Student: The target is diheme-containing protein c4 from Gammaproteobacteria: MSITKKIQRCVGLGTLFLLMSPAFATSVPSAAAVCTSCHLTTGMGSPNTKPNPAPMIAGQDPEYLTNQINHFLSGKRSDPLMTAMAVMVSDPQKKAEAVNYFASLSTPDIKNLEQRGDHVIIYDPARKLVYQGDWKRNIPACSTCHGASGIGVEAFPRLANQHPNYIEMQLTAWKNNTRSGDLNDVMGSIARQLTNTEISQLALYFANVK

The starting design is a 71-residue minibinder: MVLTEQQLQAIRHRIRAFARTYRRSRRAGDARAAHQARLLLDDTRGAVEEKRDEGVIDDDQAAELFRLIDA

Here is the predicted structure of the unmutated complex.
């Protein structure tokens, strides 16, 4: 009786089609299409884009993303490519469509969220700045605004799993006053107190959060 | 460890800036800016409590900083 062989053939074909389901296929709105050449359809960007790295923007807060486009338009932030791309998406409807697409994308999972702890001695220089800050230099803990492991809190952006050369470039831009527009100059005032070594150490810490 | 007066003045300046932002944002109906300013101020309160407990600042300095946070 070959009923079992017929059932296996039908189930096998149906299973293959179900496994091929494009569960990852999110339609890219036309307003976001130009962005994906550097930021990718996943929003993960690349550390290797030229002349500057394209950051991960997947899952960032939509107000943060909107503010960055507006800062490129106003000159508070500058980049050879992103300034031009901001002009191309400056229409309010196009801007909202592009922002909402990337804000809806998944971020890497973090299994072991790290928090300050209570009266813990932290020896690693980057982790000390992230979770305790430095009161002598008026540096608040980075996690105060950016959350545990730097996962982001509202318009305070996610830093976790961001490309290290992008983080280094942005902290350097804050330090040198070539990027502005932060609330009460909080990122500018912090970055000006950081050494170049601390900037590199923080960049590596956040990039390697697991 | 004890903070210098210059270090304490820098902390006061940051607290005052965010307290002003909180009040102005609330008056303007900018809920997100008000919330961001309040997050920093609330965390600063916890840090002031910790630094007082550690002896980095005294009770009078902590009380002043609490008044600035709540202004």
């Amino acid at each position: 009786m070959s009923i079992t062989k017929k059932i296996q053939r039908c189930v096998g074909l149906g299973t293959l089609f179900l496994l091929m389901s494009p569960a990852f296929a999110t339609s890219v709105p036309s307003a976001a299409a130009v962005c994906t050449s550097c930021h990718l359809t996943t929003g993960m960007g690349s550390p290797n884009t030229k002349p500057n790295p394209a950051p991960m923007i997947a899952g960032q807060d939509p107000e943060y993303l909107t503010n960055q486009i507006n800062h490129f338009l106003s000159g508070k932030r500058s980049d050879p490519l992103m300034t031009a791309m901001a002009v191309m998406v400056s229409d309010p409807q196009k801007k909202a469509e592009a922002v909402n697409y990337f804000a809806s994308l998944s971020t890497p999972d973090i299994k072991n969220l790290e928090q300050r702890g209570d009266h813990v001695i932290i020896y690693d220089p980057a982790r000390k700045l992230v979770y305790q800050g430095d009161w002598k230099r008026n540096i608040p803990a980075c996690s105060t605004c950016h959350g545990a492991s730097g996962i982001g809190v509202e318009a305070f952006p996610r830093l976790a799993n961001q490309h290290p050369n992008y983080i280094e470039m942005q902290l350097t831009a804050w330090k040198n006053n070539t990027r502005s527009g932060d609330l009460n100059d909080v990122m500018g005032s912090i970055a000006r107190q950081l050494t170049n070594t601390e900037i590199s150490q923080l960049a590596l810490y956040f990039a390697n959060v697991k | 460890m004890v903070l210098t007066e210059q270090q304490l003045q820098a902390i006061r300046h940051r607290i005052r800036a965010f307290a002003r932002t909180y009040r102005r944002s609330r008056r303007a109906g900018d809920a997100r800016a008000a919330h961001q300013a309040r997050l920093l101020l609330d965390d600063t309160r916890g840090a002031v409590e910790e630094k007082r407990d550690e002896g980095v600042i005294d009770d009078d300095q902590a009380a002043e900083l609490f008044r600035l946070i709540d202004a």

How does it sit?

Tutor: Every structure and outcome here is computed, and none is measured. Two binder helices face the target. On the first, R14 hydrogen-bonds to target N138, while F18 and T21 lie against target L183 and N184. On the second, Q36 meets target F156, D43 hydrogen-bonds to target T144, and R32 and E50 form salt bridges. Binder L3, I11 and K51 gather around target W135.

Student: Calling the best design so far the parent, is the A17Y+T21I+E54L variant worth synthesizing if I want tighter predicted binding?

Tutor: No, it is predicted to bind worse. In the parent, T21 hydrogen-bonds to target N184, while A17 and E54 only graze target N184 and H119, respectively. Isoleucine lacks threonine's hydroxyl and tyrosine may crowd the loop, but the variant has no reliable placement, and no single replacement can be blamed.

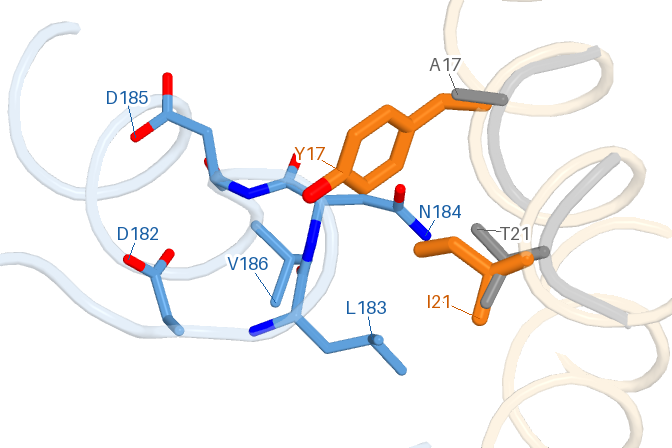
T21I and A17Y overlaid on the parent's pose near target L183 and N184, with old side chains gray, new ones orange and target residues blue. Each close-up shows one of several predicted models, with close polar atoms joined by dashes; only those that persist from model to model count as bonds in the text.

Student: Does E50R reduce predicted affinity?

Tutor: Yes, it is expected to. E50, on the second helix, pairs with target R116. Arginine would bring two positive charges together, which may explain why the variant finds no convincing fit.

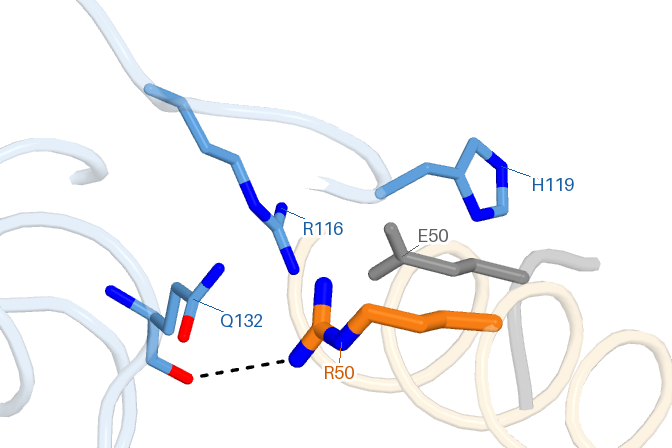
E50R with target R116, H119 and Q132.

Student: How does R14Y change modelled affinity?

Tutor: It is predicted to lower it. R14 hydrogen-bonds to both the backbone and side chain of target N138 and rests on target P140. Tyrosine likely cannot reproduce those bonds, though its placement is uncertain.

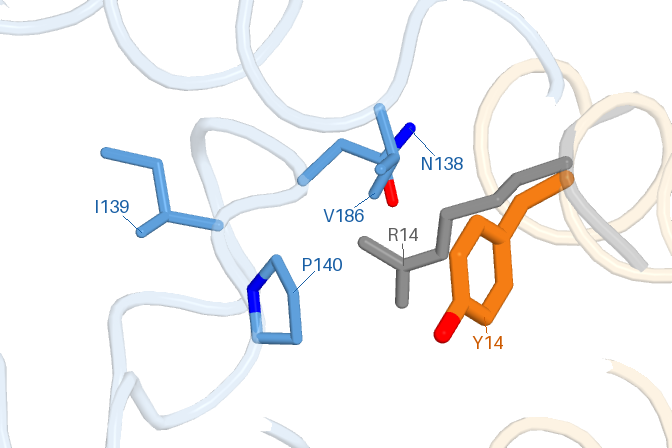
R14Y overlaid on the parent's pose near target N138 and P140.

Student: Does A10P undermine what the parent does well?

Tutor: No, it is predicted to build on it, and this variant becomes the parent. Proline, in the first helix, stays against target N138 but gives up alanine's backbone hydrogen bond. Elsewhere, binder K51 gains a bond to the backbone of target Q132 and binder D53 meets target H119, while binder Q7 stops leaning on target K136. The rigid ring may subtly reseat the binder.

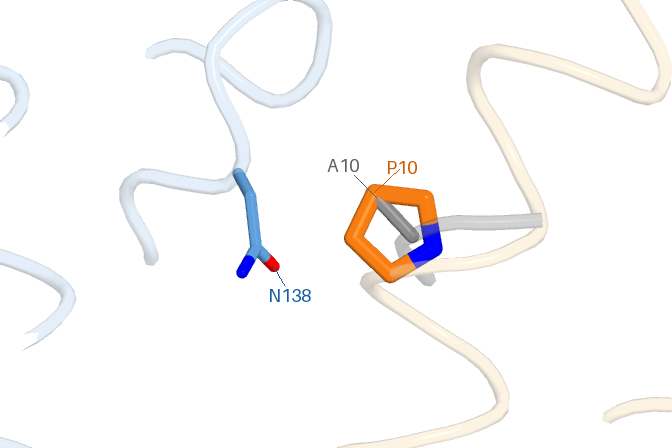
A10P beside target N138.

Student: Is R14F worth making, going by predicted binding?

Tutor: No, it is expected to bind worse. Phenylalanine touches target P140, C145, V186 and I190, but the bond to target N138 goes, as does binder K51's bond to target Q132. Nonpolar contact apparently cannot repay those losses.

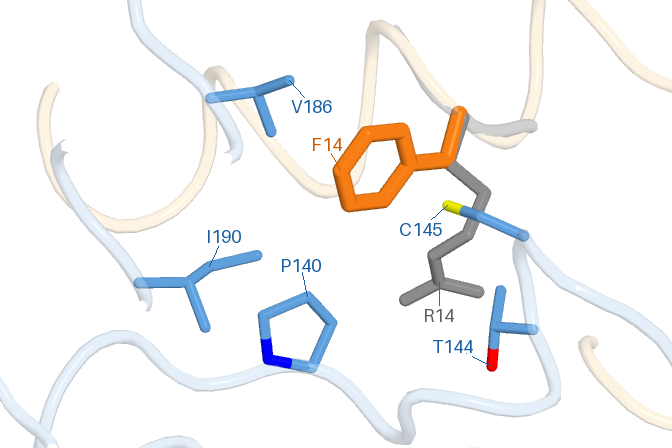
R14F near target P140, C145, V186 and I190, with the parent overlaid on the new pose.

Student: Does P10S reduce computed affinity?

Tutor: Yes, according to the prediction. Proline rests against target N138, whereas the serine variant cannot be placed with confidence. A flexible polar residue may lose the shape that proline supplies.

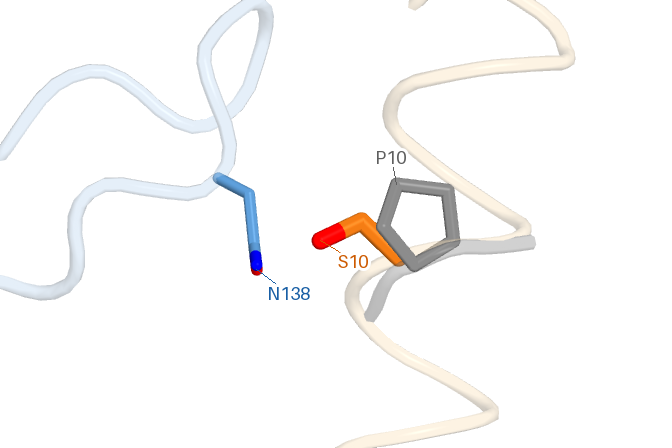
P10S overlaid on the parent's pose beside target N138.

Student: What does R32P do to predicted affinity?

Tutor: It is expected to lower it. R32 forms salt bridges with target D61 and E63, while proline merely brushes target E154. Binder L3 also leaves target W135, and binder K51 loses its bond to target Q132. Both the missing charge and strain in the second helix could contribute.

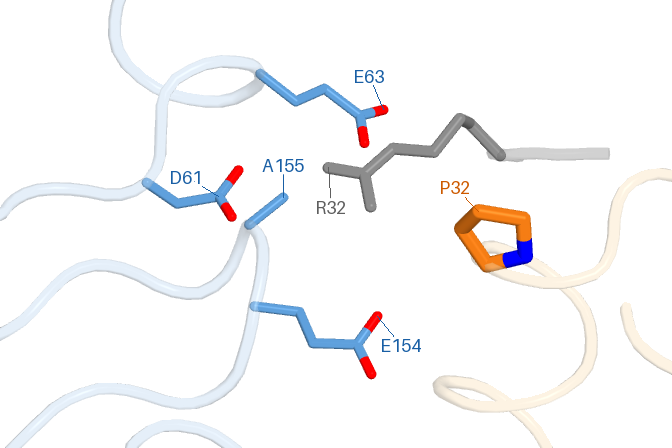
R32P with target D61, E63 and E154.

Student: Does K51M undermine the parent's strengths?

Tutor: Yes, the predicted loss is large. K51 lies along target W135 and donates a hydrogen bond to the backbone of target Q132. Methionine has similar length but no amine, suggesting that the polar tip matters, although no dependable pose is available to confirm it.

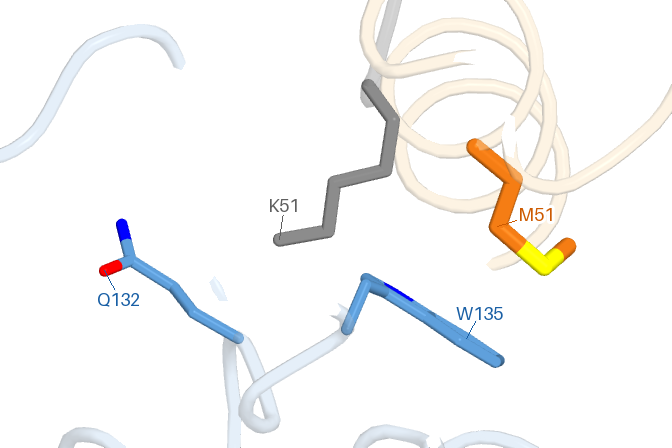
K51M with target Q132 and W135.

Student: Is A17G+R24Q+Q36L worth synthesizing?

Tutor: Yes, it is expected to bind more tightly, and it becomes the parent. G17 makes a backbone hydrogen bond to target N184, which alanine hardly reaches. L36 lies against target A155 and F156, where glutamine meets target F156 and L183. Position 24 has no lasting contact either way. A closer approach by glycine and nonpolar packing by leucine are both plausible, but the credit cannot be divided.

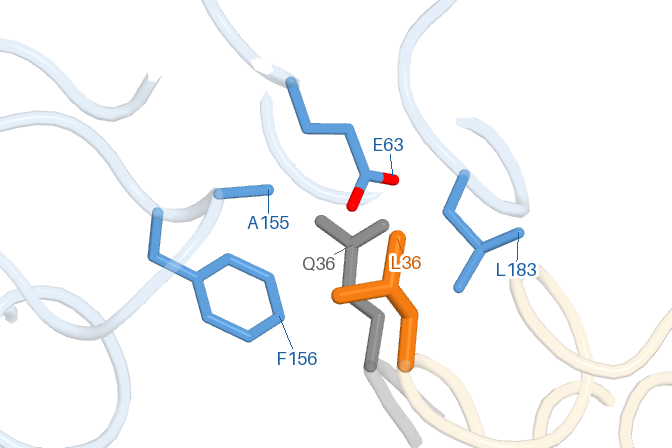
Q36L with target A155, F156 and L183.

Student: Does D43L reduce modelled affinity?

Tutor: No, it raises predicted affinity greatly and is carried forward. On the second helix, aspartate touches target T144, whereas leucine settles against target F156. Binder T21 gains contact with target L183, and binder R14 leaves target P140. Leucine probably suits this aromatic neighborhood and avoids the cost of partly burying a charge.

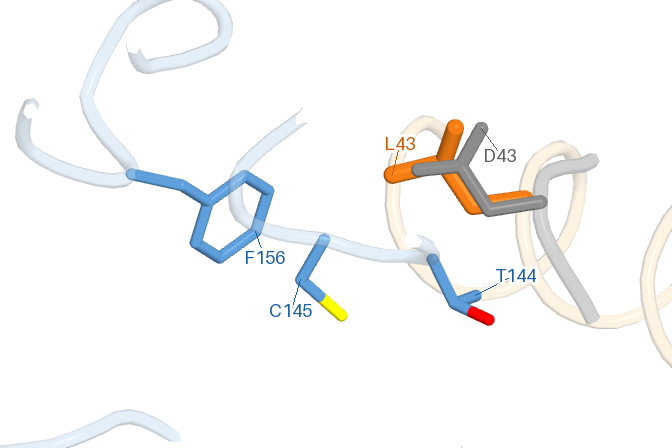
D43L with target T144, C145 and F156.

Student: How does Q7D+H35D+K51D change computed affinity?

Tutor: It is predicted to lower it sharply. D7 keeps little of glutamine's contact with target K136, and D35 loses histidine's hydrogen bond to target E154, which may repel it. D51 stays on target W135 and trades the bond to target Q132 for a salt bridge with target R116. That new pairing does not rescue the combination.

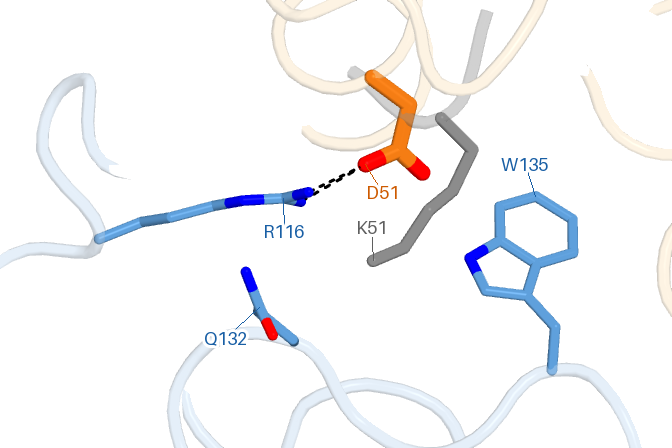
K51D with target R116, Q132 and W135.

Student: Does E50D undermine what the parent does well?

Tutor: No, it is predicted to keep pace, and the parent stays. The shorter aspartate loses the salt bridge and packing with target R116, so that pairing appears dispensable in this design.

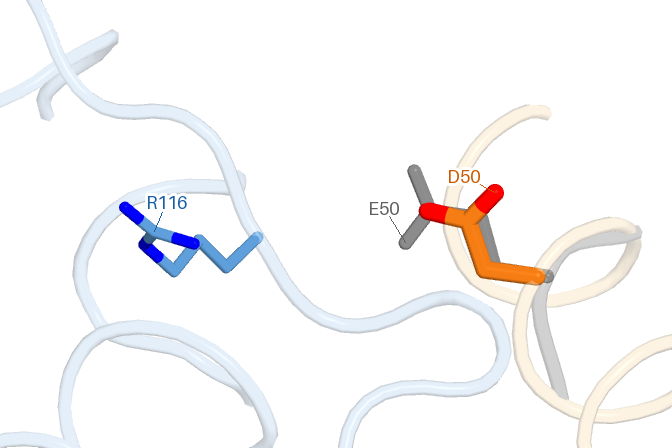
E50D beside target R116.

Student: Would R14S be worth making for stronger predicted binding?

Tutor: No, its modelled binding is weaker. In this parent, R14 hydrogen-bonds to target N138 and S189. Serine only skims the former and seems too short to bridge them.

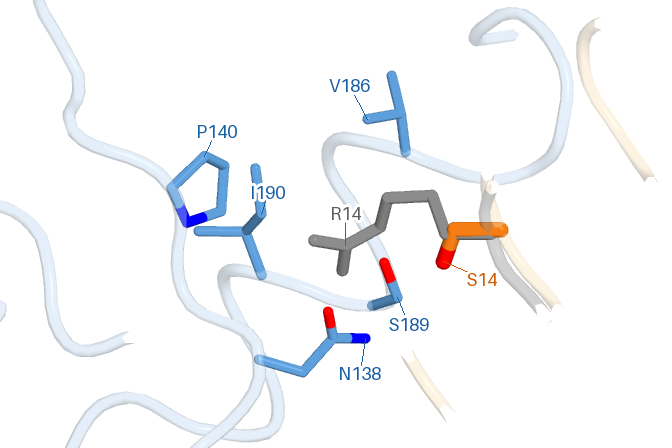
R14S with target N138, P140 and S189.

Student: Does R14H+F18S+E50Y reduce the expected affinity?

Tutor: Yes, a steep drop is predicted. H14 still bonds to target N138 and S189, and exchanges the bond to N138's backbone for one with target N184. S18 also bonds to N184, but loses phenylalanine's packing there and on target V186. Y50 touches target R116 without a salt bridge. Lost nonpolar coverage may matter, though the three effects are entangled.

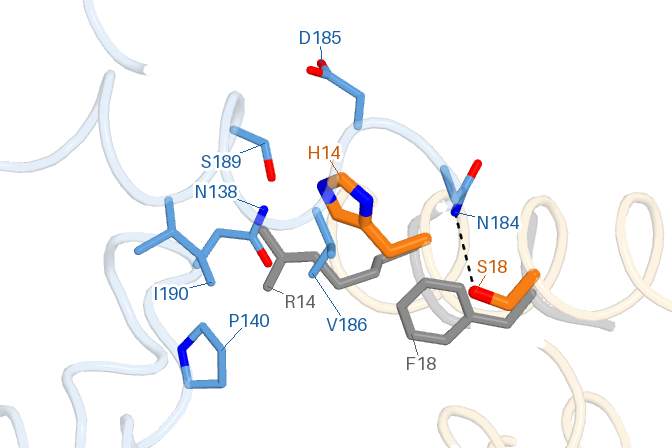
R14H and F18S with target N138, N184, V186 and S189.

Student: How does E50R change predicted affinity in the present parent?

Tutor: It is expected to lower it greatly. Arginine loses the pairing with target R116 and scarcely reaches target T144. Since aspartate gives up the same pairing harmlessly, the likelier problem is positive charge or added bulk near R116.

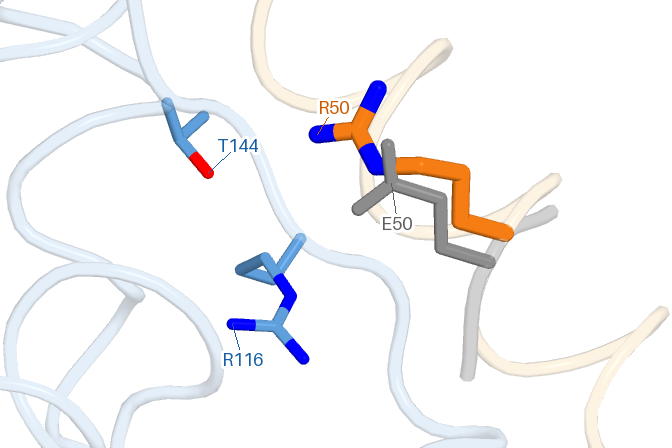
E50R with target R116 and T144.

Student: Does I11V undermine the parent?

Tutor: No, predicted binding is about level, so I11 stays. Both side chains reach target W135 from the first helix, and isoleucine's extra carbon seems to add little.

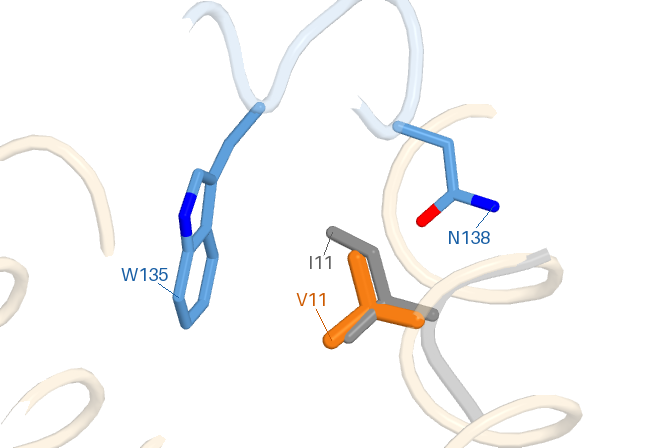
I11V with target W135 and N138.

Student: Is R32L+H35D+K51Q worth synthesizing, judging by computed affinity?

Tutor: No, it is predicted to bind worse. L32 rests on target E63, which R32 only grazes in this parent, and Q51 preserves lysine's contacts with target Q132 and W135. D35 loses hold of target E154, making it a natural suspect, but removing two positive charges could also matter.

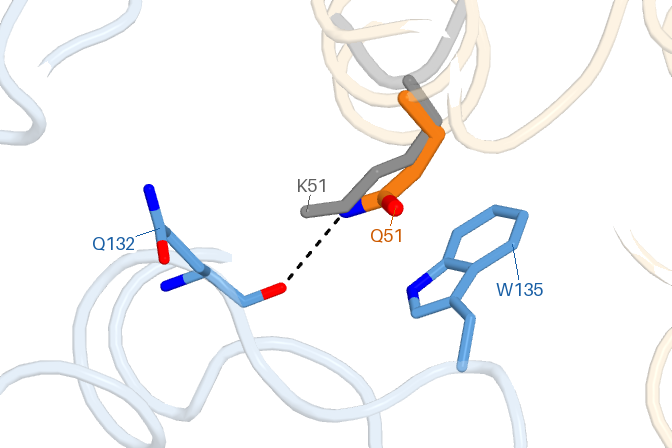
K51Q with target Q132 and W135.

Student: Which design ranks best overall?

Tutor: The one carrying A10P+A17G+R24Q+Q36L+D43L, which has a confidently modelled interface and is predicted to bind far better than the start: MVLTEQQLQPIRHRIRGFARTYRQSRRAGDARAAHLARLLLDLTRGAVEEKRDEGVIDDDQAAELFRLIDA

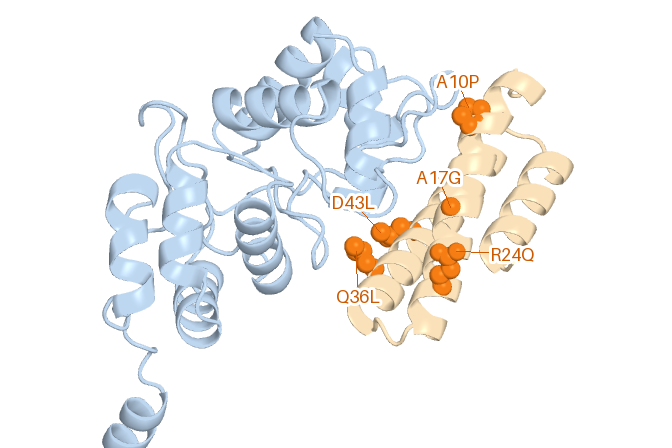
The final complex, with the target pale blue, the binder pale orange and side chains that differ from the start as orange spheres.

Student: What does this target want from a binder?

Tutor: The predictions favor nonpolar side chains against target F156 and L183. Leucine at binder position 43 has the clearest support, and L36, L39 and L40 share that patch. On the first helix they favor proline at 10 and accept isoleucine or valine at 11. Binder G17, F18 and T21 cover the region around target N184, and binder H35 bonds to target E154, though these, like L36, are judged only in combinations.

They also favor long hydrogen-bond donors: arginine at 14 for target N138 and S189, and lysine at 51, lying across target W135 to reach target Q132. Either acidic residue serves at 50. They argue against tyrosine, phenylalanine or serine at 14, serine at 10, proline at 32, methionine at 51, and arginine at 50 beside target R116.